The target is a bacterial DUF559 domain-containing protein: MKEVDKSTLRQRAKQLRQQSTDAEKHLWYYLRAKRLGYKFKRQVPIGTYIVDFVCLEKRLIIELDGGQHLESKKYDIARTTWLNAHGFKVLRFWNHDVLQQTTSVLEVIMQGLTEPNIENKCGIS

The starting binder is a nanobody, numbered sequentially rather than by an antibody scheme: QLQLVESGGGLVQAGGSLRLSCTASGSTNYMGWFRQGPGKEREFVAYIYVSSGSTYYADSVKGRFTISRDNAKNTLYLQMNSLKSEDTAVYYCAASYWSGGSLLSVWGKGTRVTVSS

Predicted structure:
């Protein structure tokens, strides 16, 4: 009876991959098959969260947001905090940016893949 | 956390104009407006890229709405002209900003716009 949620998370991840949004499909075209030089996966469970895209080698997560997110602001903060604490960088883009400003989005992603984890001076405690 | 404060919503007659403002408490990478009409999903309205000043608009508002920014004040504006009843919505300011090597999003609480016929 112990349904360790790893298999449940994998089944949910599979279902989400089958229901990808237009922005997710658009970005995946550019990420797949190591087109940026790194392997990405989609709809991957990490901890208790399902992330839209991840490069595990570089610990880079990409999240797309249409402004229609089902989760509360508090949940989004907790999610990002947990992922950051576990060594992941999170790049969140609006679906509109992905669809209309694809080149700019890809440039930011490449910076996240190639730059060391160096923070700018911005408001880090 | 970055904070966004919206203002400028209200009641206006169809064909009228309204100007929304949004002030950010710190530096942002992108700023924009979304809206949520009664019984509808939140939808994109307009963006501005802070560094380049480049703008983009949803098709439903092109030619009627103008997004702009005062960089010195960290303030985003949305000039809404030729308003229609279908523009009735809560308008949300949104921004993306860098924190700890991550690019994050934040939303304002929204300002209500009601367009009466």
């Amino acid at each position: 009876m112990k349904e360790v949620d790893k298999s449940t998370l994998r089944q949910r991840a599979k279902q989400l991959r089958q229901q990808s949004t237009d922005a997710e499909k658009h970005l995946w075209y550019y990420l797949r098959a190591k087109r940026l030089g790194y392997k990405f996966k989609r709809q991957v469970p990490i901890g208790t969260y399902i992330v839209d895209f991840v490069c595990l080698e570089k610990r880079l997560i990409i999240e797309l947001d249409g402004g229609q997110h089902l989760e509360s602001k508090k949940y989004d903060i907790a999610r990002t905090t947990w992922l950051n604490a576990h060594g992941f960088k999170v790049l969140r883009f609006w679906n509109h940016d992905v669809l209309q400003q694809t080149t700019s989005v890809l440039e930011v992603i490449m910076q996240g893949l190639t730059e060391p984890n160096i923070e700018n001076k911005c408001g880090i405690s | 956390q970055l904070q966004l404060v919206e203002s400028g919503g209200g009641l206006v007659q169809a064909g009228g104009s309204l100007r929304l403002s949004c002030t950010a408490s710190g530096s942002t990478n992108y700023m924009g407006w979304f809206r949520q009409g009664p019984g509808k999903e939140r939808e994109f309205v307009a963006y501005i890229y802070v560094s380049s000043g480049s703008t983009y608009y949803a098709d439903s508002v092109k030619g009627r709405f103008t997004i702009s920014r005062d960089n010195a004040k960290n303030t985003l504006y949305l000039q809404m002209n030729s308003l229609k009843s279908e523009d009735t919505a809560v308008y949300y300011c949104a921004a993306s900003y860098w924190s700890g090597g991550s690019l994050l999003s934040v939303w304002g609480k929204g300002t209500r716009v009601t367009v009466s016929s």

All structures and binding effects here are computational predictions, with no experimental measurements behind them.

What happens when S105A removes a hydroxyl from the binder's CDR3 loop?

Prediction: The design heavily underperforms the starting sequence in silico, so the start remains our reference, the best design so far. Ser105 only grazes the target's Arg92 and Trp94, yet with alanine the nanobody cannot be placed reliably. A polar group may matter beside that arginine.

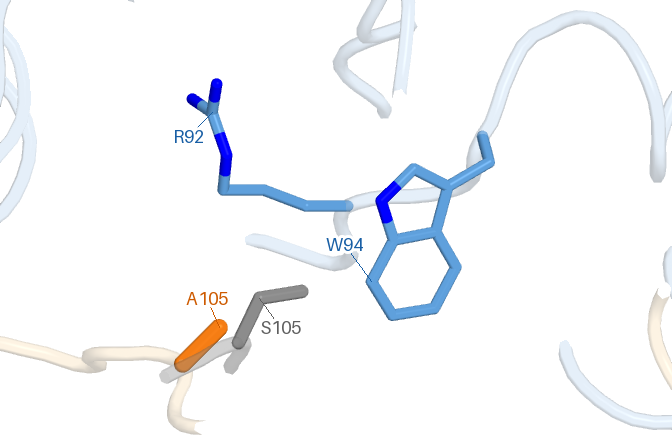
S105A beside target Arg92 and Trp94, with the old side chain gray, the new one orange and target residues blue. Throughout, dashed lines are the polar contacts of just the one model drawn; the text counts only contacts that most of the models share.

How does S102N, a longer polar side chain in the same loop, fare?

Prediction: The mutation is expected to enhance affinity, and this design becomes the reference. Like serine, Asn102 hydrogen-bonds to target Asn84 and the backbone of Val90, though it no longer packs against that valine. Elsewhere, binder Tyr30 gains a hydrogen bond to the target's Trp94 backbone, while binder Tyr49 leaves target Gln101. The amide may simply reach the same partners with better geometry.

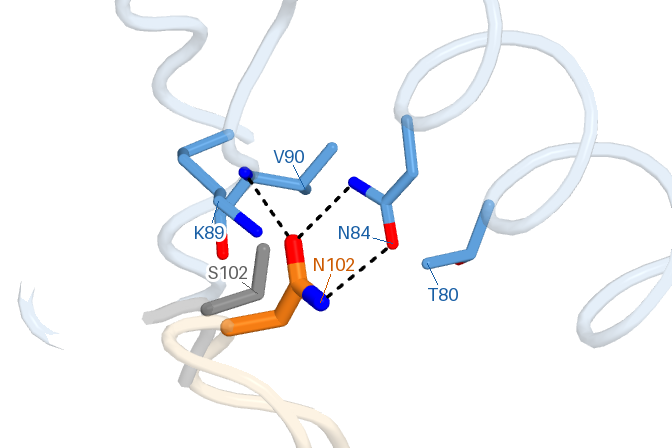
S102N with target Thr80, Asn84, Lys89 and Val90.

What if L104Q makes a nearby binder position polar?

Prediction: The predicted effect is strongly negative. Leu104 makes only light contact with target Thr80 and Arg92, but glutamine leaves no dependable model of the complex. Those contacts explain little; perhaps the leucine helps hold CDR3 in shape.

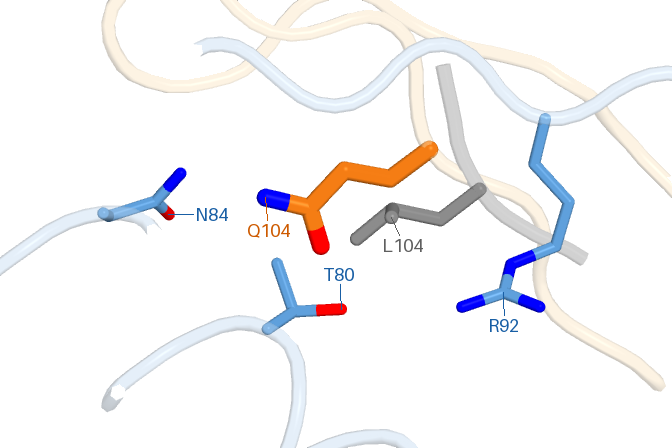
L104Q near target Thr80, Asn84 and Arg92.

What does Y47P, trading a framework aromatic for proline, do?

Prediction: It outperforms the reference in silico and is carried forward with S102N. Tyr47 lies against target Trp94, His96 and Asp97, hydrogen-bonding to the last, whereas Pro47 makes no consistent contact. Other binder residues take over: Tyr30 trades its bonds to target Trp94 and Asp97 for one to His96, Phe34 meets that histidine, and Tyr56 switches its hydrogen bond from target Gln101 to Asp97. Removing the bulky ring may let this face settle differently.

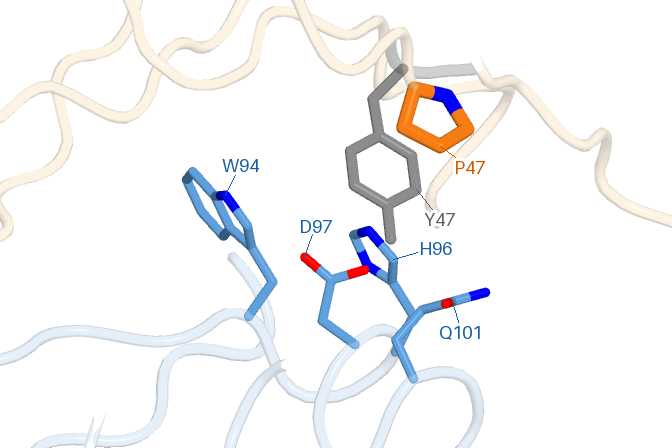
Y47P with target Trp94, His96, Asp97 and Gln101.

How does the binder respond to a negative charge from S105D?

Prediction: Affinity is expected to fall sharply. In the reference, Ser105 rests against target Trp94; with aspartate, no trustworthy binding arrangement emerges. Target Arg92 might offer a charge partner, but Asp65 is also nearby, and burying a carboxylate beside a tryptophan is probably costly.

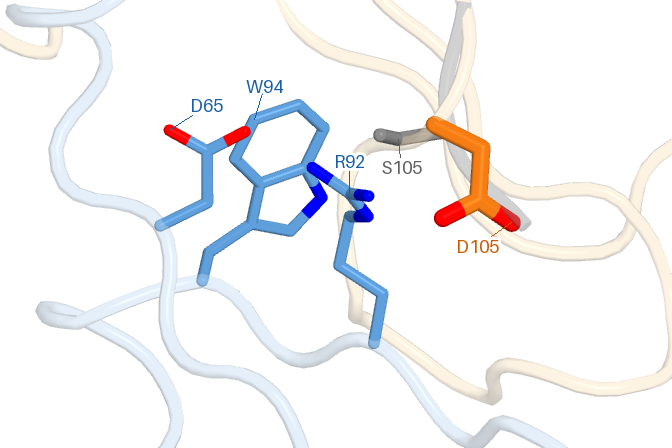
S105D laid onto the reference pose, near target Asp65, Arg92 and Trp94.

And if S105D comes together with L104I?

Prediction: The pair also falls far below the reference in silico. Leu104 skims target Thr80 and Val90 and Ser105 meets target Trp94, but the double mutant's position is uncertain. Aspartate alone is enough to cause this, so we learn little about isoleucine.

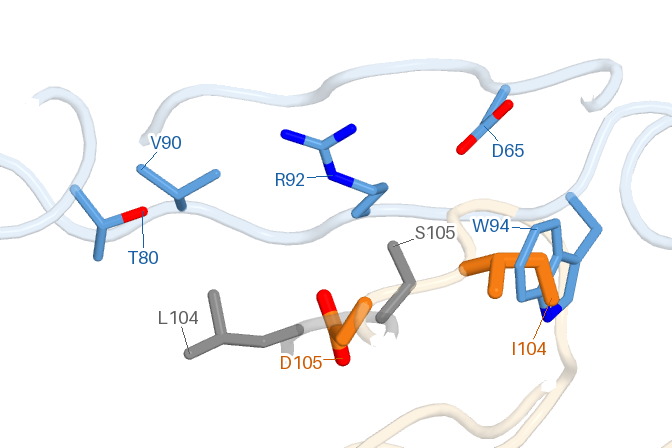
L104I and S105D on the reference pose, with target Asp65, Thr80, Val90, Arg92 and Trp94.

What comes of W98L, a smaller hydrophobic residue in CDR3?

Prediction: The mutation is expected to reduce affinity. Trp98 covers target Leu91, Val108 and Cys122, while leucine instead contacts target Ile118 and Glu119. Binder Trp107 gains a hydrogen bond to target Asp65, but binder Ser96 loses one to target Trp94. The broad indole ring seems better suited to this hydrophobic patch.

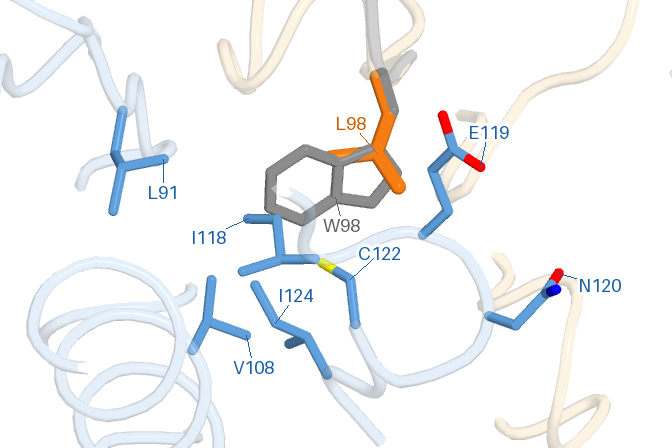
W98L among target residues including Leu91, Val108, Ile118, Glu119 and Cys122.

How about Y56R, a positive charge at the edge of CDR2?

Prediction: This design underperforms in silico. Tyr56 nestles against target His96, Gln100 and Gln101 and hydrogen-bonds to Asp97. Arginine keeps only the Gln100 contact and forms no salt bridge with the aspartate. A new hydrogen bond from binder Ser105 to target Arg92 apparently cannot make up for the lost ring and hydroxyl.

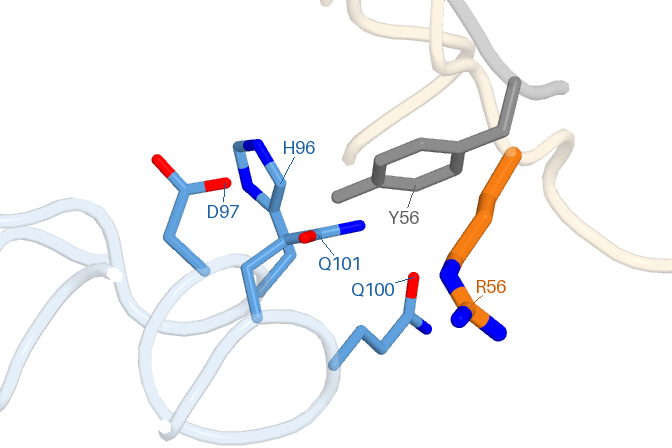
Y56R with target His96, Asp97, Gln100 and Gln101.

Does moving a side-chain branch with L103I change anything?

Prediction: Yes, the predicted effect is negative. Both residues form backbone-to-backbone hydrogen bonds with Val90 and Arg92 in a target strand, and both pack against its Leu91 and Phe93. The losses lie elsewhere, between binder Gln1 and target Ile77 and between binder Tyr56 and target His96. Branching closer to the backbone might shift the nanobody, but the local contacts offer no explanation.

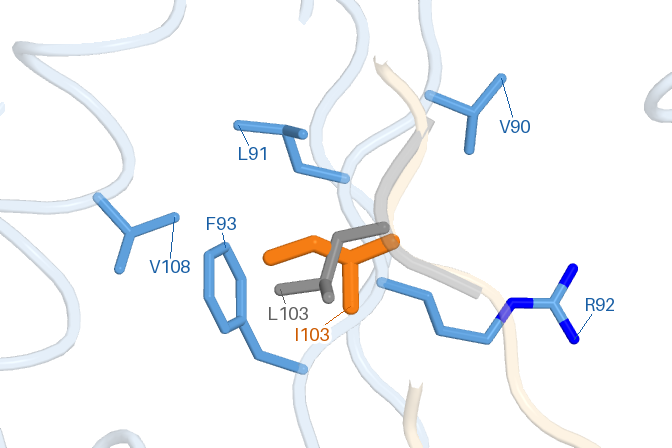
L103I beside target Val90, Leu91, Arg92, Phe93 and Val108.

What do S96I and L103D do together in CDR3?

Prediction: They are expected to reduce affinity greatly. Ser96 hydrogen-bonds to target Trp94 and Leu103 pairs with the target strand, but the new design has no convincing docked structure. Isoleucine removes a hydroxyl, and aspartate would put a charge against the target's hydrophobic Leu91 and Phe93. Either or both could be responsible.

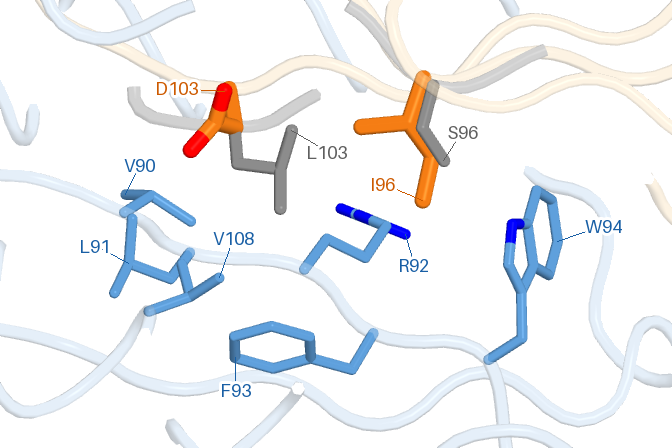
S96I and L103D on the reference pose, with target Val90 through Trp94 and Val108.

What about placing an aromatic ring at binder position 96 with S96F alone?

Prediction: The design underperforms by a wide margin in silico, and its placement on the target is unresolved. Phenylalanine cannot reproduce serine's hydrogen bond to target Trp94, and it is probably too bulky for the space beside that residue.

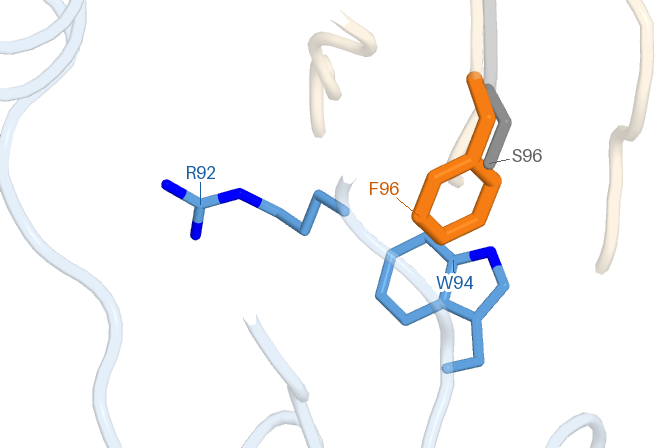
S96F laid onto the reference pose, beside target Arg92 and Trp94.

What happens when N29Y and Y30T shift a tyrosine one place along CDR1?

Prediction: The predicted effect is strongly positive, and both mutations join the reference. Asn29 has no lasting target contact, whereas Tyr29 reaches Val108 on a target helix. Tyr30 packs against target Trp94 and hydrogen-bonds to His96, while Thr30 merely brushes Trp94 and Asp97.

Binder Pro47 now meets target His96, binder Tyr49 meets target Ser104, and binder Tyr56 bonds to the target's Asp97 backbone. The binder's Gln1 loses its contact with target Ile77, and its Ser96 loses the bond to target Trp94. Better coverage of the target's helices may explain the gain, though neither mutation can be credited separately.

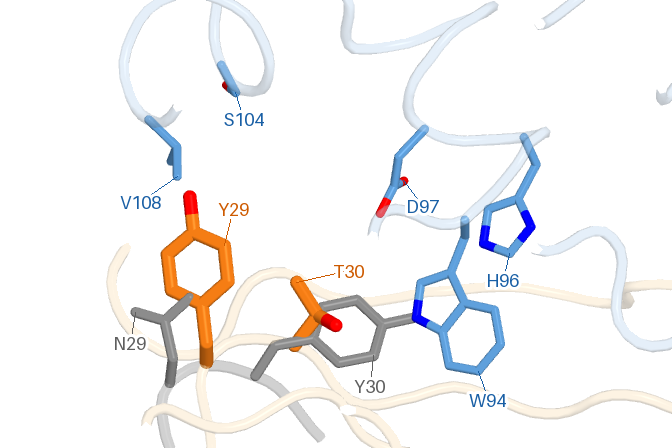
N29Y and Y30T with target Trp94, His96, Asp97, Ser104 and Val108.

How does A95V, adding bulk at the base of CDR3, compare?

Prediction: It underperforms the new reference in silico. Alanine and valine both make only glancing contact with target Trp94, and binder Tyr49 loses its packing against target Ser104. The extra methyl groups may nudge the loops without adding useful contact.

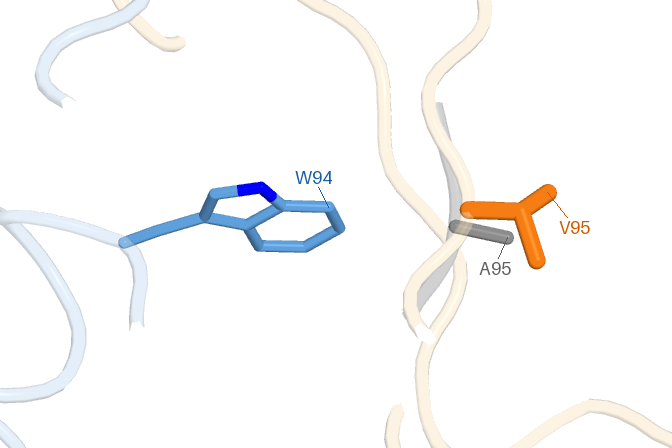
A95V next to target Trp94.

What follows from enlarging two CDR3 side chains with L103Y and S105R?

Prediction: Together they are expected to reduce affinity. Tyr103 keeps leucine's strand contacts and adds target Val108. Arg105 retains the packing against target Trp94 and forms salt bridges with target Asp65 and Asp76, but replaces serine's hydrogen bond to target Arg92 with a close approach of two positive charges.

Binder Ser54 and Trp98 also pick up target Gln101 and Gln111, respectively, while binder Pro47 loses target His96. Repulsion or crowding may outweigh the new contacts, but the two mutations' effects cannot be separated.

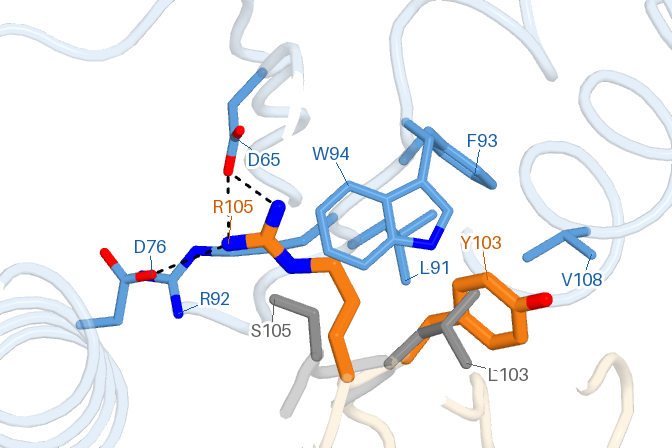
L103Y and S105R with target Asp65, Asp76, Leu91 through Trp94, and Val108.

What if S96T adds a methyl group while keeping the binder's hydroxyl?

Prediction: The predicted effect is neutral, and the reference keeps serine. Thr96 sits more fully against target Trp94, which Ser96 now only grazes, and binder Ser105 gains packing against target Arg92. Unlike phenylalanine, a small polar substitute appears to fit.

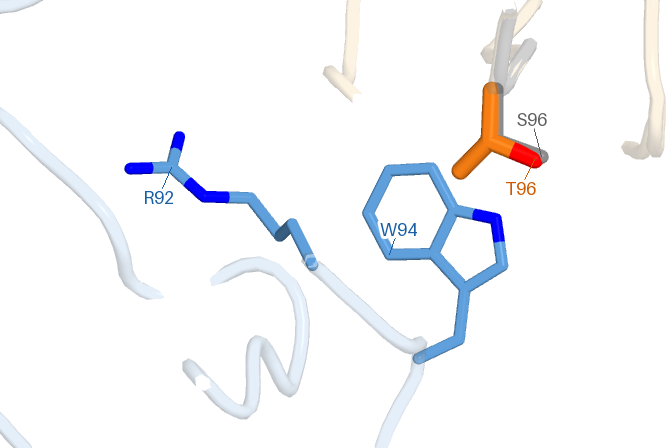
S96T beside target Arg92 and Trp94.

How does N102Y, exchanging an amide for an aromatic ring in CDR3, turn out?

Prediction: It severely underperforms in silico. Asn102 hydrogen-bonds to target Asn84 and the Val90 backbone, whereas tyrosine yields no reliable complex. Serine and asparagine both make these bonds, which suggests that the site needs a compact polar group.

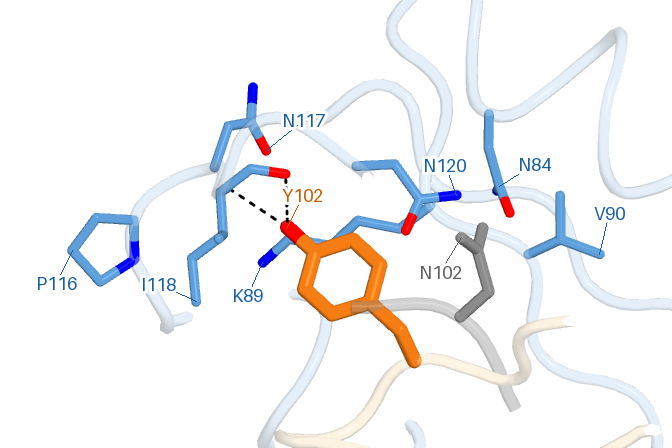
N102Y among target residues including Asn84, Lys89, Val90 and Ile118.

The best design overall carries N29Y, Y30T, Y47P and S102N. It far outperforms the start in silico, and its interface is predicted with confidence.

Its sequence is: QLQLVESGGGLVQAGGSLRLSCTASGSTYTMGWFRQGPGKEREFVAPIYVSSGSTYYADSVKGRFTISRDNAKNTLYLQMNSLKSEDTAVYYCAASYWSGGNLLSVWGKGTRVTVSS

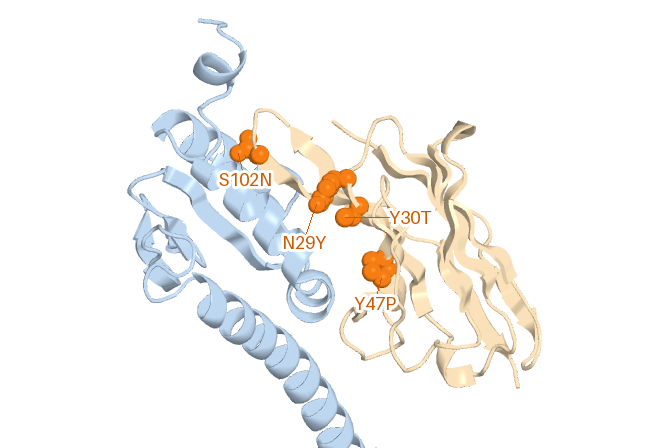
The final complex, with the target pale blue, the binder pale orange and side chains that differ from the start as orange spheres.

The predictions favor a binder whose CDR3 pairs with the target strand at Val90 and Arg92. Leucine is preferred at binder position 103, against target Leu91 and Phe93, with asparagine at 102 for hydrogen bonding and leucine retained at 104. Around target Trp94, small hydroxyl side chains do best: serine at binder position 105, and serine or threonine at 96, alongside a compact alanine at 95.

They also favor aromatics toward the target's helices. Binder Trp98 spans target Leu91 and Val108, binder Tyr29, accompanied by Thr30, reaches that same valine, and binder Tyr56 engages target His96, Asp97, Gln100 and Gln101. Binder position 47, however, does better with proline than tyrosine.

On the binder, the models argue against large rings at 96 or 102, alanine or aspartate at 105, glutamine at 104, and giving up the aromatics at 98 and 56. Even a residue that hardly meets the target can matter greatly to predicted affinity.